The target was a DUF2642 domain-containing protein from Paenibacillaceae, and the sequence used may represent just one of its domains. Its binding site combined a helical surface with a neighbouring loop that carried a tryptophan and several polar residues.

Target sequence: MKTSAEIDLLQLKMAVTLQHEVVVKLFTGDMMTGIPKWNKNPKGVQIRTVEGAVWVLLEEIEHVTRIIPFKS

The binder was a nanobody (VHH) of 118 residues, with this starting sequence: EVQLVESGGGLVQPGRSLTLSCAASGFTFSISDMGWYRQAPGKQRELVAAIIDRYIYYADSVKGRFTISRDNAKNSIYLQMNSLRPEDTALYYCAAISFEGLSFDEYWGQGTQVTVSS

Predicted starting complex, target first:
Amino acid sequence: MKTSAEIDLLQLKMAVTLQHEVVVKLFTGDMMTGIPKWNKNPKGVQIRTVEGAVWVLLEEIEHVTRIIPFKS
Amino acid sequence: EVQLVESGGGLVQPGRSLTLSCAASGFTFSISDMGWYRQAPGKQRELVAAIIDRYIYYADSVKGRFTISRDNAKNSIYLQMNSLRPEDTALYYCAAISFEGLSFDEYWGQGTQVTVSS
């Protein structure tokens, strides 16, 4: 059985590999949209938004929604 | 030491088939994401097929012709390439992402050349 954190990690894995955008909601209530890249220090993701890169720890993430384009 | 060793490339005529293999060692294979990428001369590297957790992805240009598979007992992934076309000509790379400790560790093979020409 997958937990919510495991489901969010899967969405990030798919988005990084497939170069899909994500909407990331933080426990603070903040939300951002962009293409994720893995970041090793601090452990997390860089969300490349239209306004710039935002560095997010995995532990700060409340929810991840992956945006799947109709045509790749 | 992590190693990814591709094999199975070659020169073939259009319409023929090839099977690429990638043997992996030095990381926990069964829980890693794996994929095949290709790079044609003068083009950017593109994802061909991937196994992400239990999900399988194919690029639109290869759907129905290529099949990725995984054999955890042999620490290997394969790419069965059928109905090959000249536009499939490229250097094909095996790649792995290990998530031990929730940090990225990307590993790449040296690549195996596939050339489809009359």

Residues are numbered sequentially along each chain, without an antibody numbering scheme. All structures and binding outcomes were computed, and none was measured.

In the starting model, the binder's second complementarity-determining region (CDR2) lay against the target helix bearing Leu10, Lys13, Met14, Thr17 and Leu18, while CDR3 reached the target loop around Trp38. Each candidate was made from and compared with the reference, meaning the best design so far, which at first was the starting sequence.

The sequence containing D53W was predicted to bind the target more loosely. Asp53 in CDR2 had formed a salt bridge with target Lys2 and rested against Leu10. With tryptophan there, no reliable binding arrangement emerged. Either the lost negative charge or the much larger side chain could have been responsible, and the mutation was dropped.

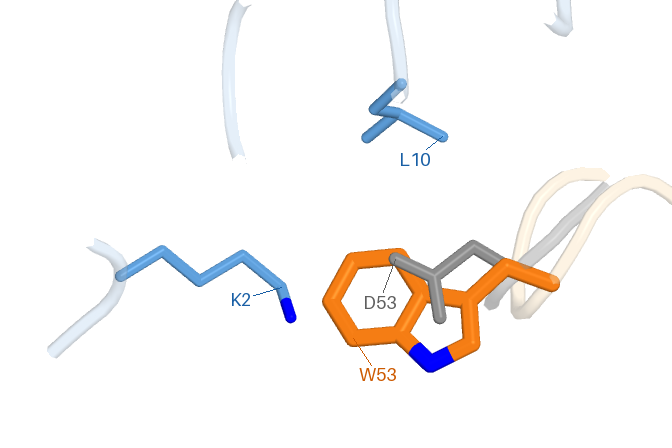
D53W is shown near target Lys2 and Leu10, with the old side chain in gray, the new one in orange and target residues in blue. Dashes in these pictures mark polar contacts in a single prediction; the discussion ignores those that don't recur across predictions.

F99L, within CDR3, had a neutral influence on predicted binding. The binder's Phe99 had packed against target Lys13 and Trp38, whereas the smaller leucine only grazed Lys13. The contacts did not explain why this loss cost so little. A tie did not displace the reference, so Phe99 stayed.

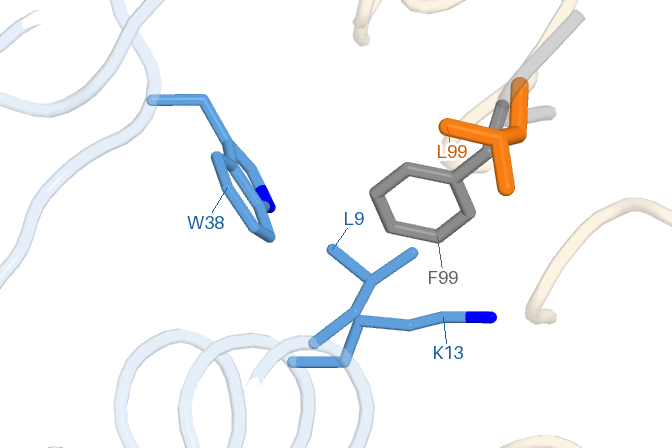
F99L is shown with target Leu9, Lys13 and Trp38.

Engineered into the reference, I97D/G101K/F104L loosened predicted binding. In CDR3, Ile97 had brushed target Thr17, the Gly101 backbone had hydrogen-bonded to target Lys43, and Phe104 had lain against target Trp38, Asn39 and Lys40. The candidate could not be placed with confidence. New charges, lost glycine flexibility and a missing aromatic ring were all possible causes.

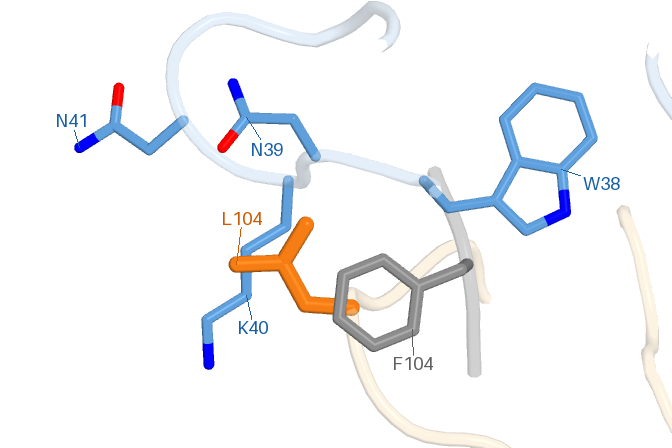
F104L is laid onto the reference pose beside target Trp38, Asn39, Lys40 and Asn41.

Upon D33Y/I52H/G101D, the complex was expected to form less readily. Asp33 in CDR1 had made only glancing contact with target Lys13, but Ile52 in CDR2 had sat against Lys13, Met14 and Thr17 of the helix. The binder's Gly101, with its backbone hydrogen bond, was also replaced. No dependable model resulted, and the three effects could not be separated.

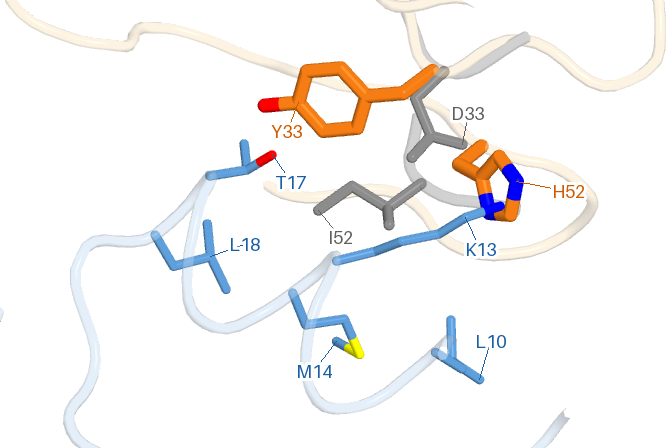
I52H and D33Y are overlaid on the reference pose near target Lys13, Met14 and Thr17.

The candidate containing A50T/R54E/F104D bound more loosely in the prediction. In CDR2, Ala50 had scarcely reached target Thr17, and Arg54 had sat near the similarly charged target Lys2. Reversing that charge might have relieved repulsion, but the candidate also exchanged the binder's Phe104 ring for a short acid. Its position on the target was uncertain, and any benefit from one mutation was hidden by the others.

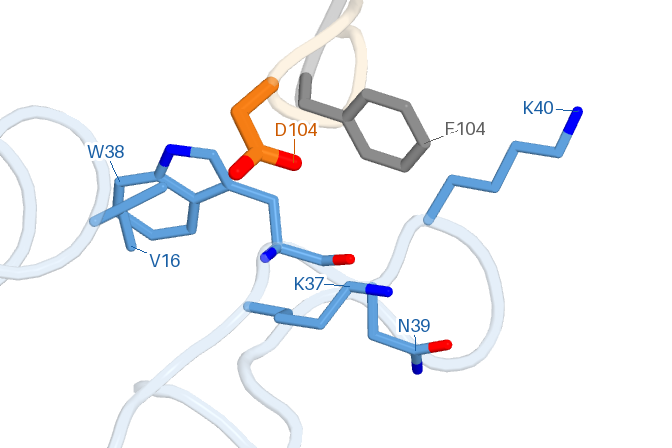
F104D is superimposed on the reference pose beside target Lys37, Trp38, Asn39 and Lys40.

F104E alone, within CDR3, disfavored predicted binding. Phenylalanine had offered a broad nonpolar face to target Trp38, Asn39 and Lys40, and glutamate yielded no convincing complex. Although the target loop carried lysines, an acid apparently could not make up for the lost packing. Nearby opposite charges do not guarantee a salt bridge.

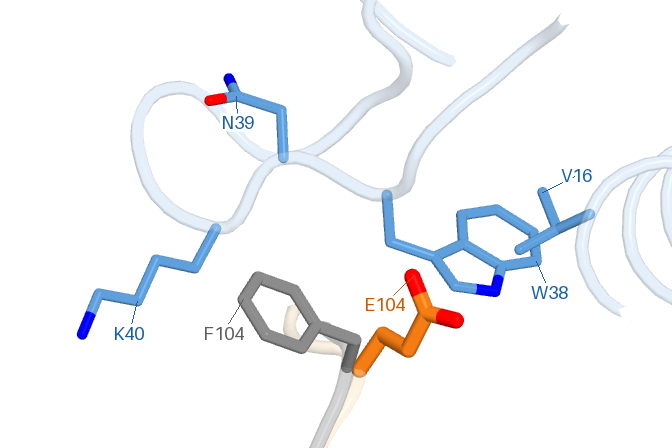
F104E is laid onto the reference pose near target Trp38, Asn39 and Lys40.

Introduced into the reference, D33M/I52L/Y55F weakened computed binding. The binder's Asp33 had been at the edge of target Lys13, its Ile52 against the helix, and its Tyr55, also in CDR2, against target Leu10. Two mutations were conservative, moving a branch point and removing a hydroxyl, while the third removed a charge. Without a trustworthy structure or the separate mutations, none could be singled out.

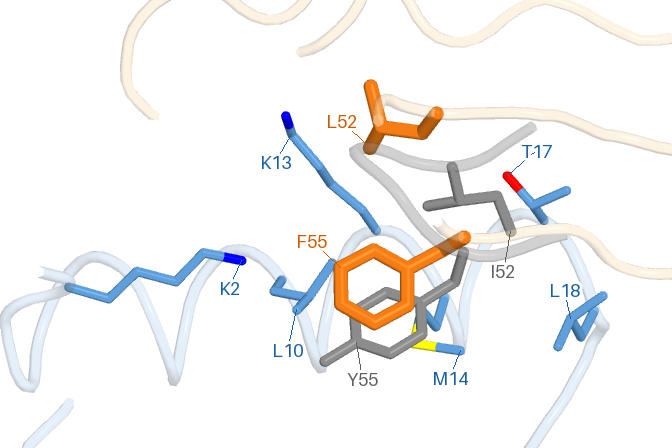
I52L and Y55F are overlaid on the reference pose with target Leu10, Lys13, Met14 and Thr17.

With Y55F/F99M/F104L, the complex was predicted to form less readily. The binder's Tyr55 had contacted target Leu10, and its Phe99 and Phe104 had both met target Trp38. Removing both CDR3 rings may have left that tryptophan poorly covered, but the new arrangement was too uncertain to confirm this. The starting sequence remained the reference.

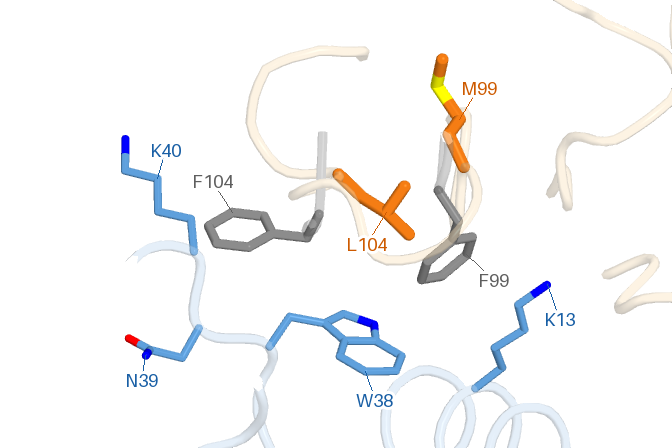
F104L and F99M are placed on the reference pose beside target Lys13, Trp38, Asn39 and Lys40.

The sequence containing I52V bound with about the same predicted tightness. Valine, a carbon smaller than isoleucine but similarly branched, kept the contacts with target Lys13 and Thr17 and gave up Met14. The binder's Tyr57 took over at Met14, its Leu102 reached target Glu59, and its Phe104 gained a backbone hydrogen bond to target Lys43. These adjustments may have offset the loss. The mutation was not retained.

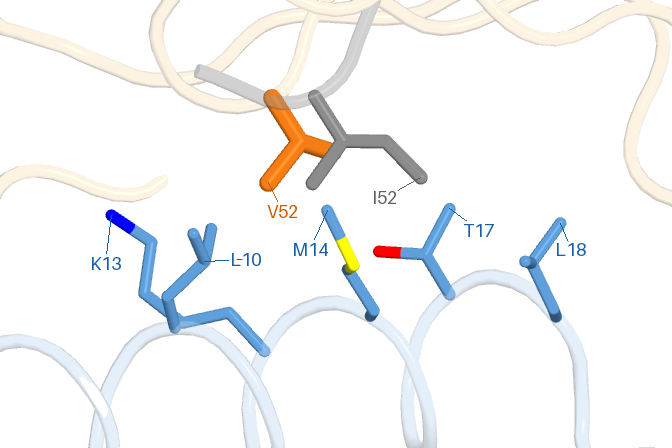
I52V is shown against target Lys13, Met14 and Thr17.

I52N, at the same CDR2 position, disfavored computed binding. Where isoleucine had fitted against target Lys13, Met14 and Thr17, asparagine gave no well-defined complex. Asparagine is close to valine in size, so the comparison suggested that polarity was the problem: burying an amide is costly unless it finds hydrogen-bond partners.

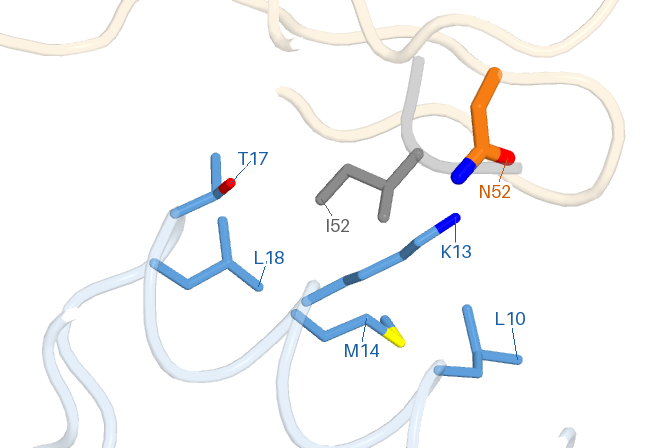
I52N is laid onto the reference pose near target Lys13, Met14 and Thr17.

Built into the reference, A50H preserved predicted binding. The binder's Ala50 had only skimmed target Thr17, and the larger histidine packed against it. There was evidently room for a ring in this part of CDR2, but filling it brought no clear advantage, and alanine was kept.

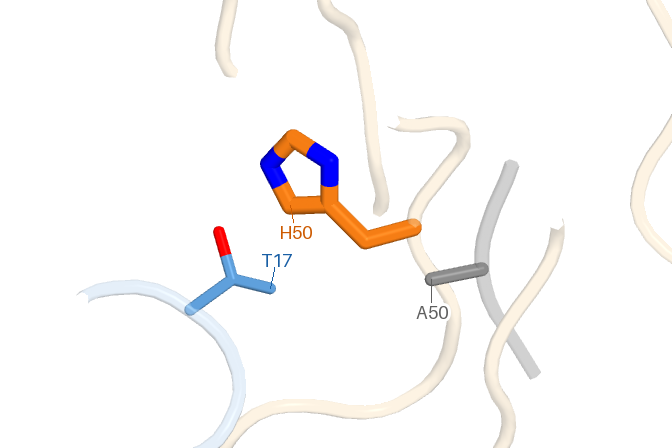
A50H is shown beside target Thr17.

Upon I97L/S103N/F104M, the modelled complex formed about as readily. In CDR3, position 97 traded a marginal contact with target Thr17 for packing against Trp38, and position 103 moved from target Lys40 to Lys43. The binder's Met104 held on to target Trp38 but not Asn39 or Lys40. Elsewhere, binder Leu102 gained target Glu59, and binder Asp53 lost target Leu10. A ring at 104 therefore seemed dispensable, at least in this combination. The reference was unchanged.

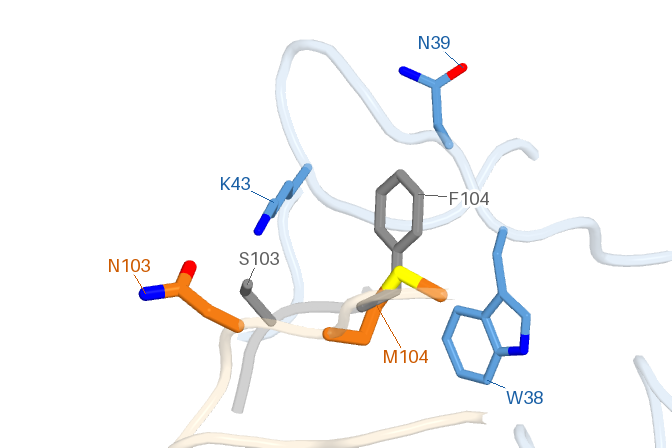
F104M and S103N are shown with target Trp38, Asn39 and Lys43, with the old binder laid onto the new pose.

The sequence containing F99W was predicted to bind more tightly. The binder's Trp99 kept phenylalanine's contacts with target Lys13 and Trp38 and extended to Leu9 and Leu58. Its larger ring system probably covered nonpolar surface that neither phenylalanine nor leucine could span. Contact with target Met14 passed from binder Ile52 to Tyr57, binder Leu102 met target Glu59, and binder Phe104 gained a backbone hydrogen bond to target Lys43. This candidate became the reference.

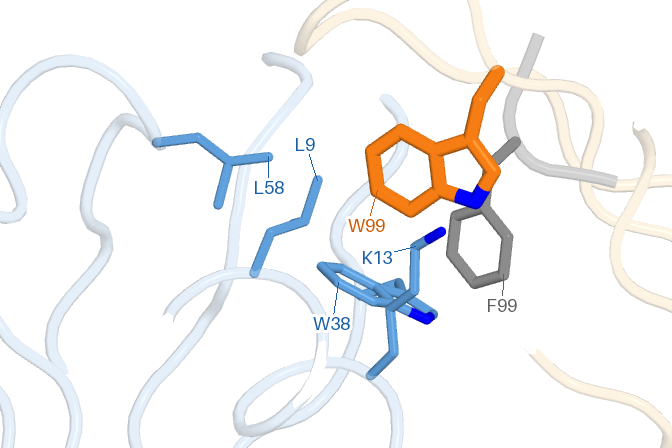
F99W is shown among target Leu9, Lys13, Trp38 and Leu58.

L102G, within CDR3, disfavored predicted binding. Leu102 had rested against target Leu58 and Glu59, whereas glycine made no consistent contact, and the binder's Trp99 also lost target Leu58. The leucine thus seemed both to supply its own packing and to help position the tryptophan, although glycine's flexibility could also have unsettled the loop. Leu102 stayed.

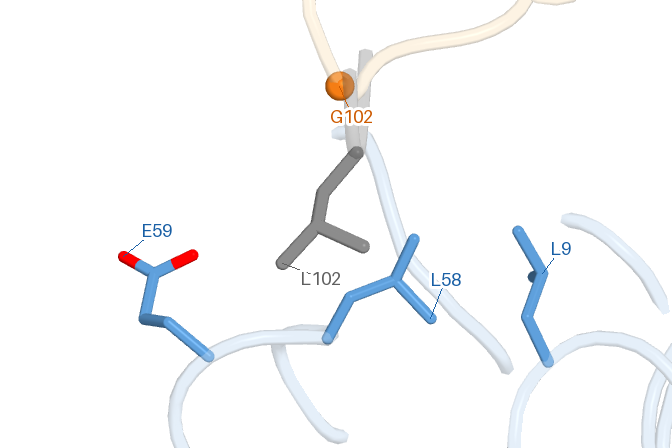
L102G is shown with target Leu9, Leu58 and Glu59.

Engineered into the reference, Y55H left computed binding about the same. The binder's Tyr55 had leaned on target Leu10, while histidine only brushed target Lys2. Binder Asp33 meanwhile gained packing against target Lys13. The tyrosine contact was presumably either minor or compensated, and the mutation was not carried forward.

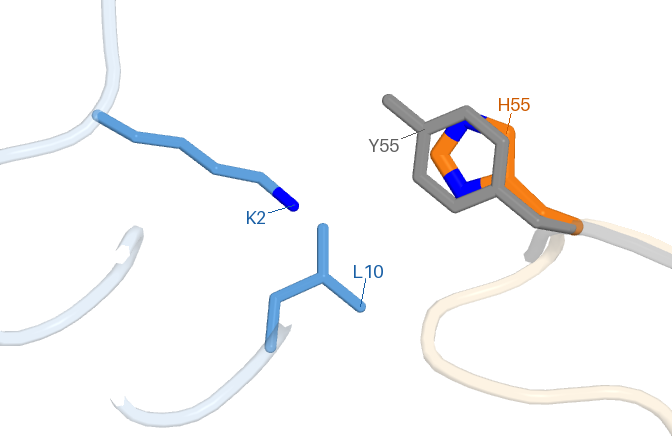
Y55H is shown near target Lys2 and Leu10.

Upon F104R, the complex was expected to form more readily. In the reference, binder Phe104 had packed against target Trp38, Lys43 and Gly44, with a backbone hydrogen bond to Lys43. Arginine lay against target Trp38 and Pro42 and hydrogen-bonded to the backbone of Asn39, Asn41, Pro42 and Gly44. It also bonded to the target's Asn39 side chain and made a backbone-to-backbone hydrogen bond with Pro42. Binder Ser103 gained contact with target Lys43, while binder Ile97 left target Trp38 and binder Asp105 lost a salt bridge to Lys43.

Arginine combines a long stem that can pack with a tip rich in hydrogen-bond donors. It probably suited the loop's backbone carbonyls, to which a charged glutamate could donate nothing. F104R joined F99W in the reference.

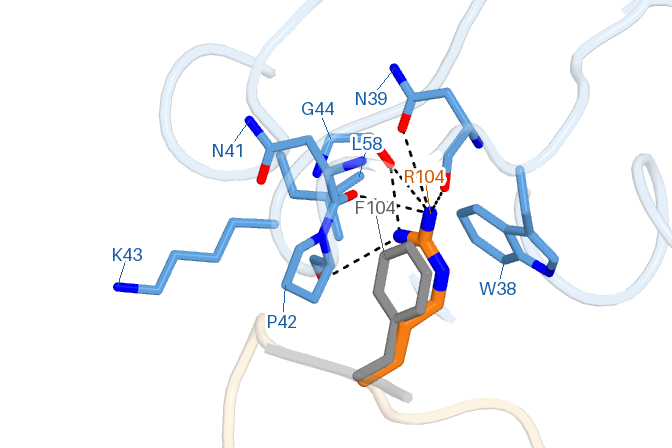
F104R is shown with target Trp38, Asn39, Asn41, Pro42, Lys43 and Gly44.

The sequence containing D53E/Y57M/S103Y bound more tightly in the prediction. Binder Asp53 had by then formed salt bridges with target Lys2 and Lys13, and the longer glutamate kept these while reaching Leu10. Also in CDR2, flexible Met57 retained tyrosine's contacts with target Met14 and Leu18 and added Thr17, which binder Ile52 gave up. In CDR3, Tyr103 covered target Pro42 as well as the Lys43 that serine had touched. Each mutation broadened its position's contacts, but none was tested alone, so the gain belonged to the set. All three entered the reference.

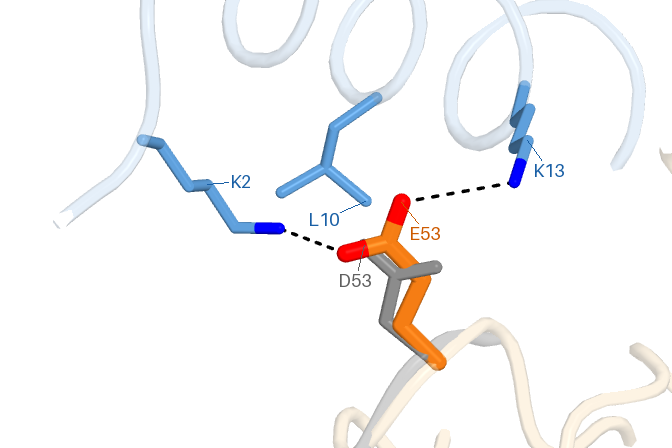
D53E is shown beside target Lys2, Leu10 and Lys13.

E106K, within CDR3, had a neutral influence on modelled binding. Glu106 had made only slight contact with target Trp38, and lysine found no lasting partner. Tolerance of a full charge reversal suggested a position at the margin of the interface. The mutation was not kept.

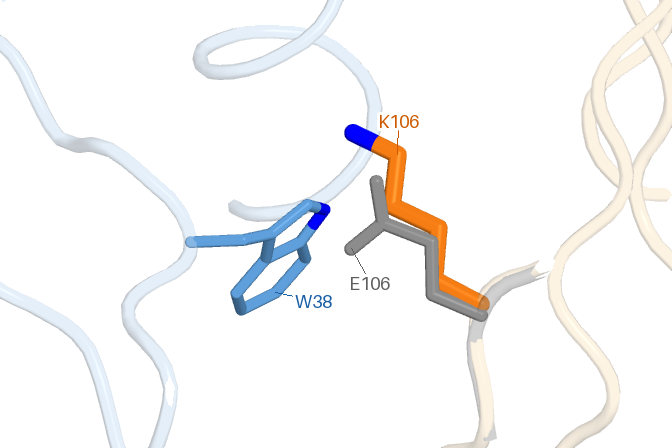
E106K is shown with target Trp38.

The best design overall carried D53E/Y57M/F99W/S103Y/F104R. Its predicted binding was far better than that of the starting nanobody, and its interface was modelled with confidence.

Final sequence: EVQLVESGGGLVQPGRSLTLSCAASGFTFSISDMGWYRQAPGKQRELVAAIIERYIMYADSVKGRFTISRDNAKNSIYLQMNSLRPEDTALYYCAAISWEGLYRDEYWGQGTQVTVSS

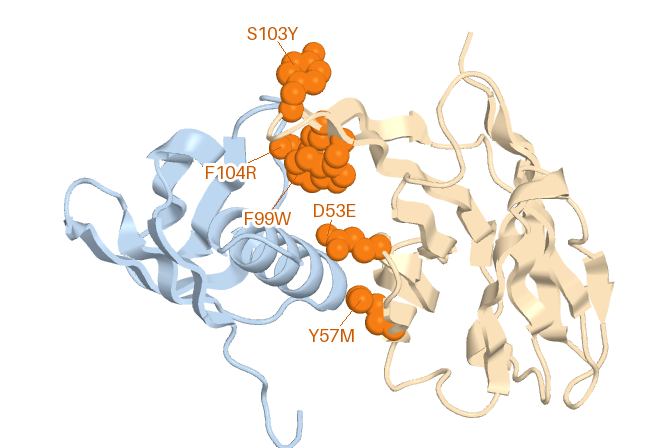
The whole final complex is shown with the target in pale blue, the binder in pale orange and the side chains that differ from the start as orange spheres.

Along the target helix, the predictions favored nonpolar packing flanked by acids. Binder Glu53 paired with target Lys2 and Lys13, and binder Asp33 also paired with Lys13. Binder position 52 suited a branched hydrophobic residue, either isoleucine or valine. The binder's Met57, Tyr55 and framework Leu47 together covered target Leu10, Met14, Thr17 and Leu18.

In CDR3, the predictions favored a large aromatic at 99 to span target Leu9, Lys13, Trp38 and Leu58, and a leucine at 102 against target Leu58 and Glu59. They also favored arginine at 104, which could both pack against target Trp38 and hydrogen-bond to the loop's backbone. Tyrosine at binder position 103 fitted over target Pro42 and Lys43, though its support came only from a combination. The clearest things to avoid in the binder were a polar amide at 52, a bulky ring replacing the acid at 53, loss of the side chain at 102 and an acid at 104.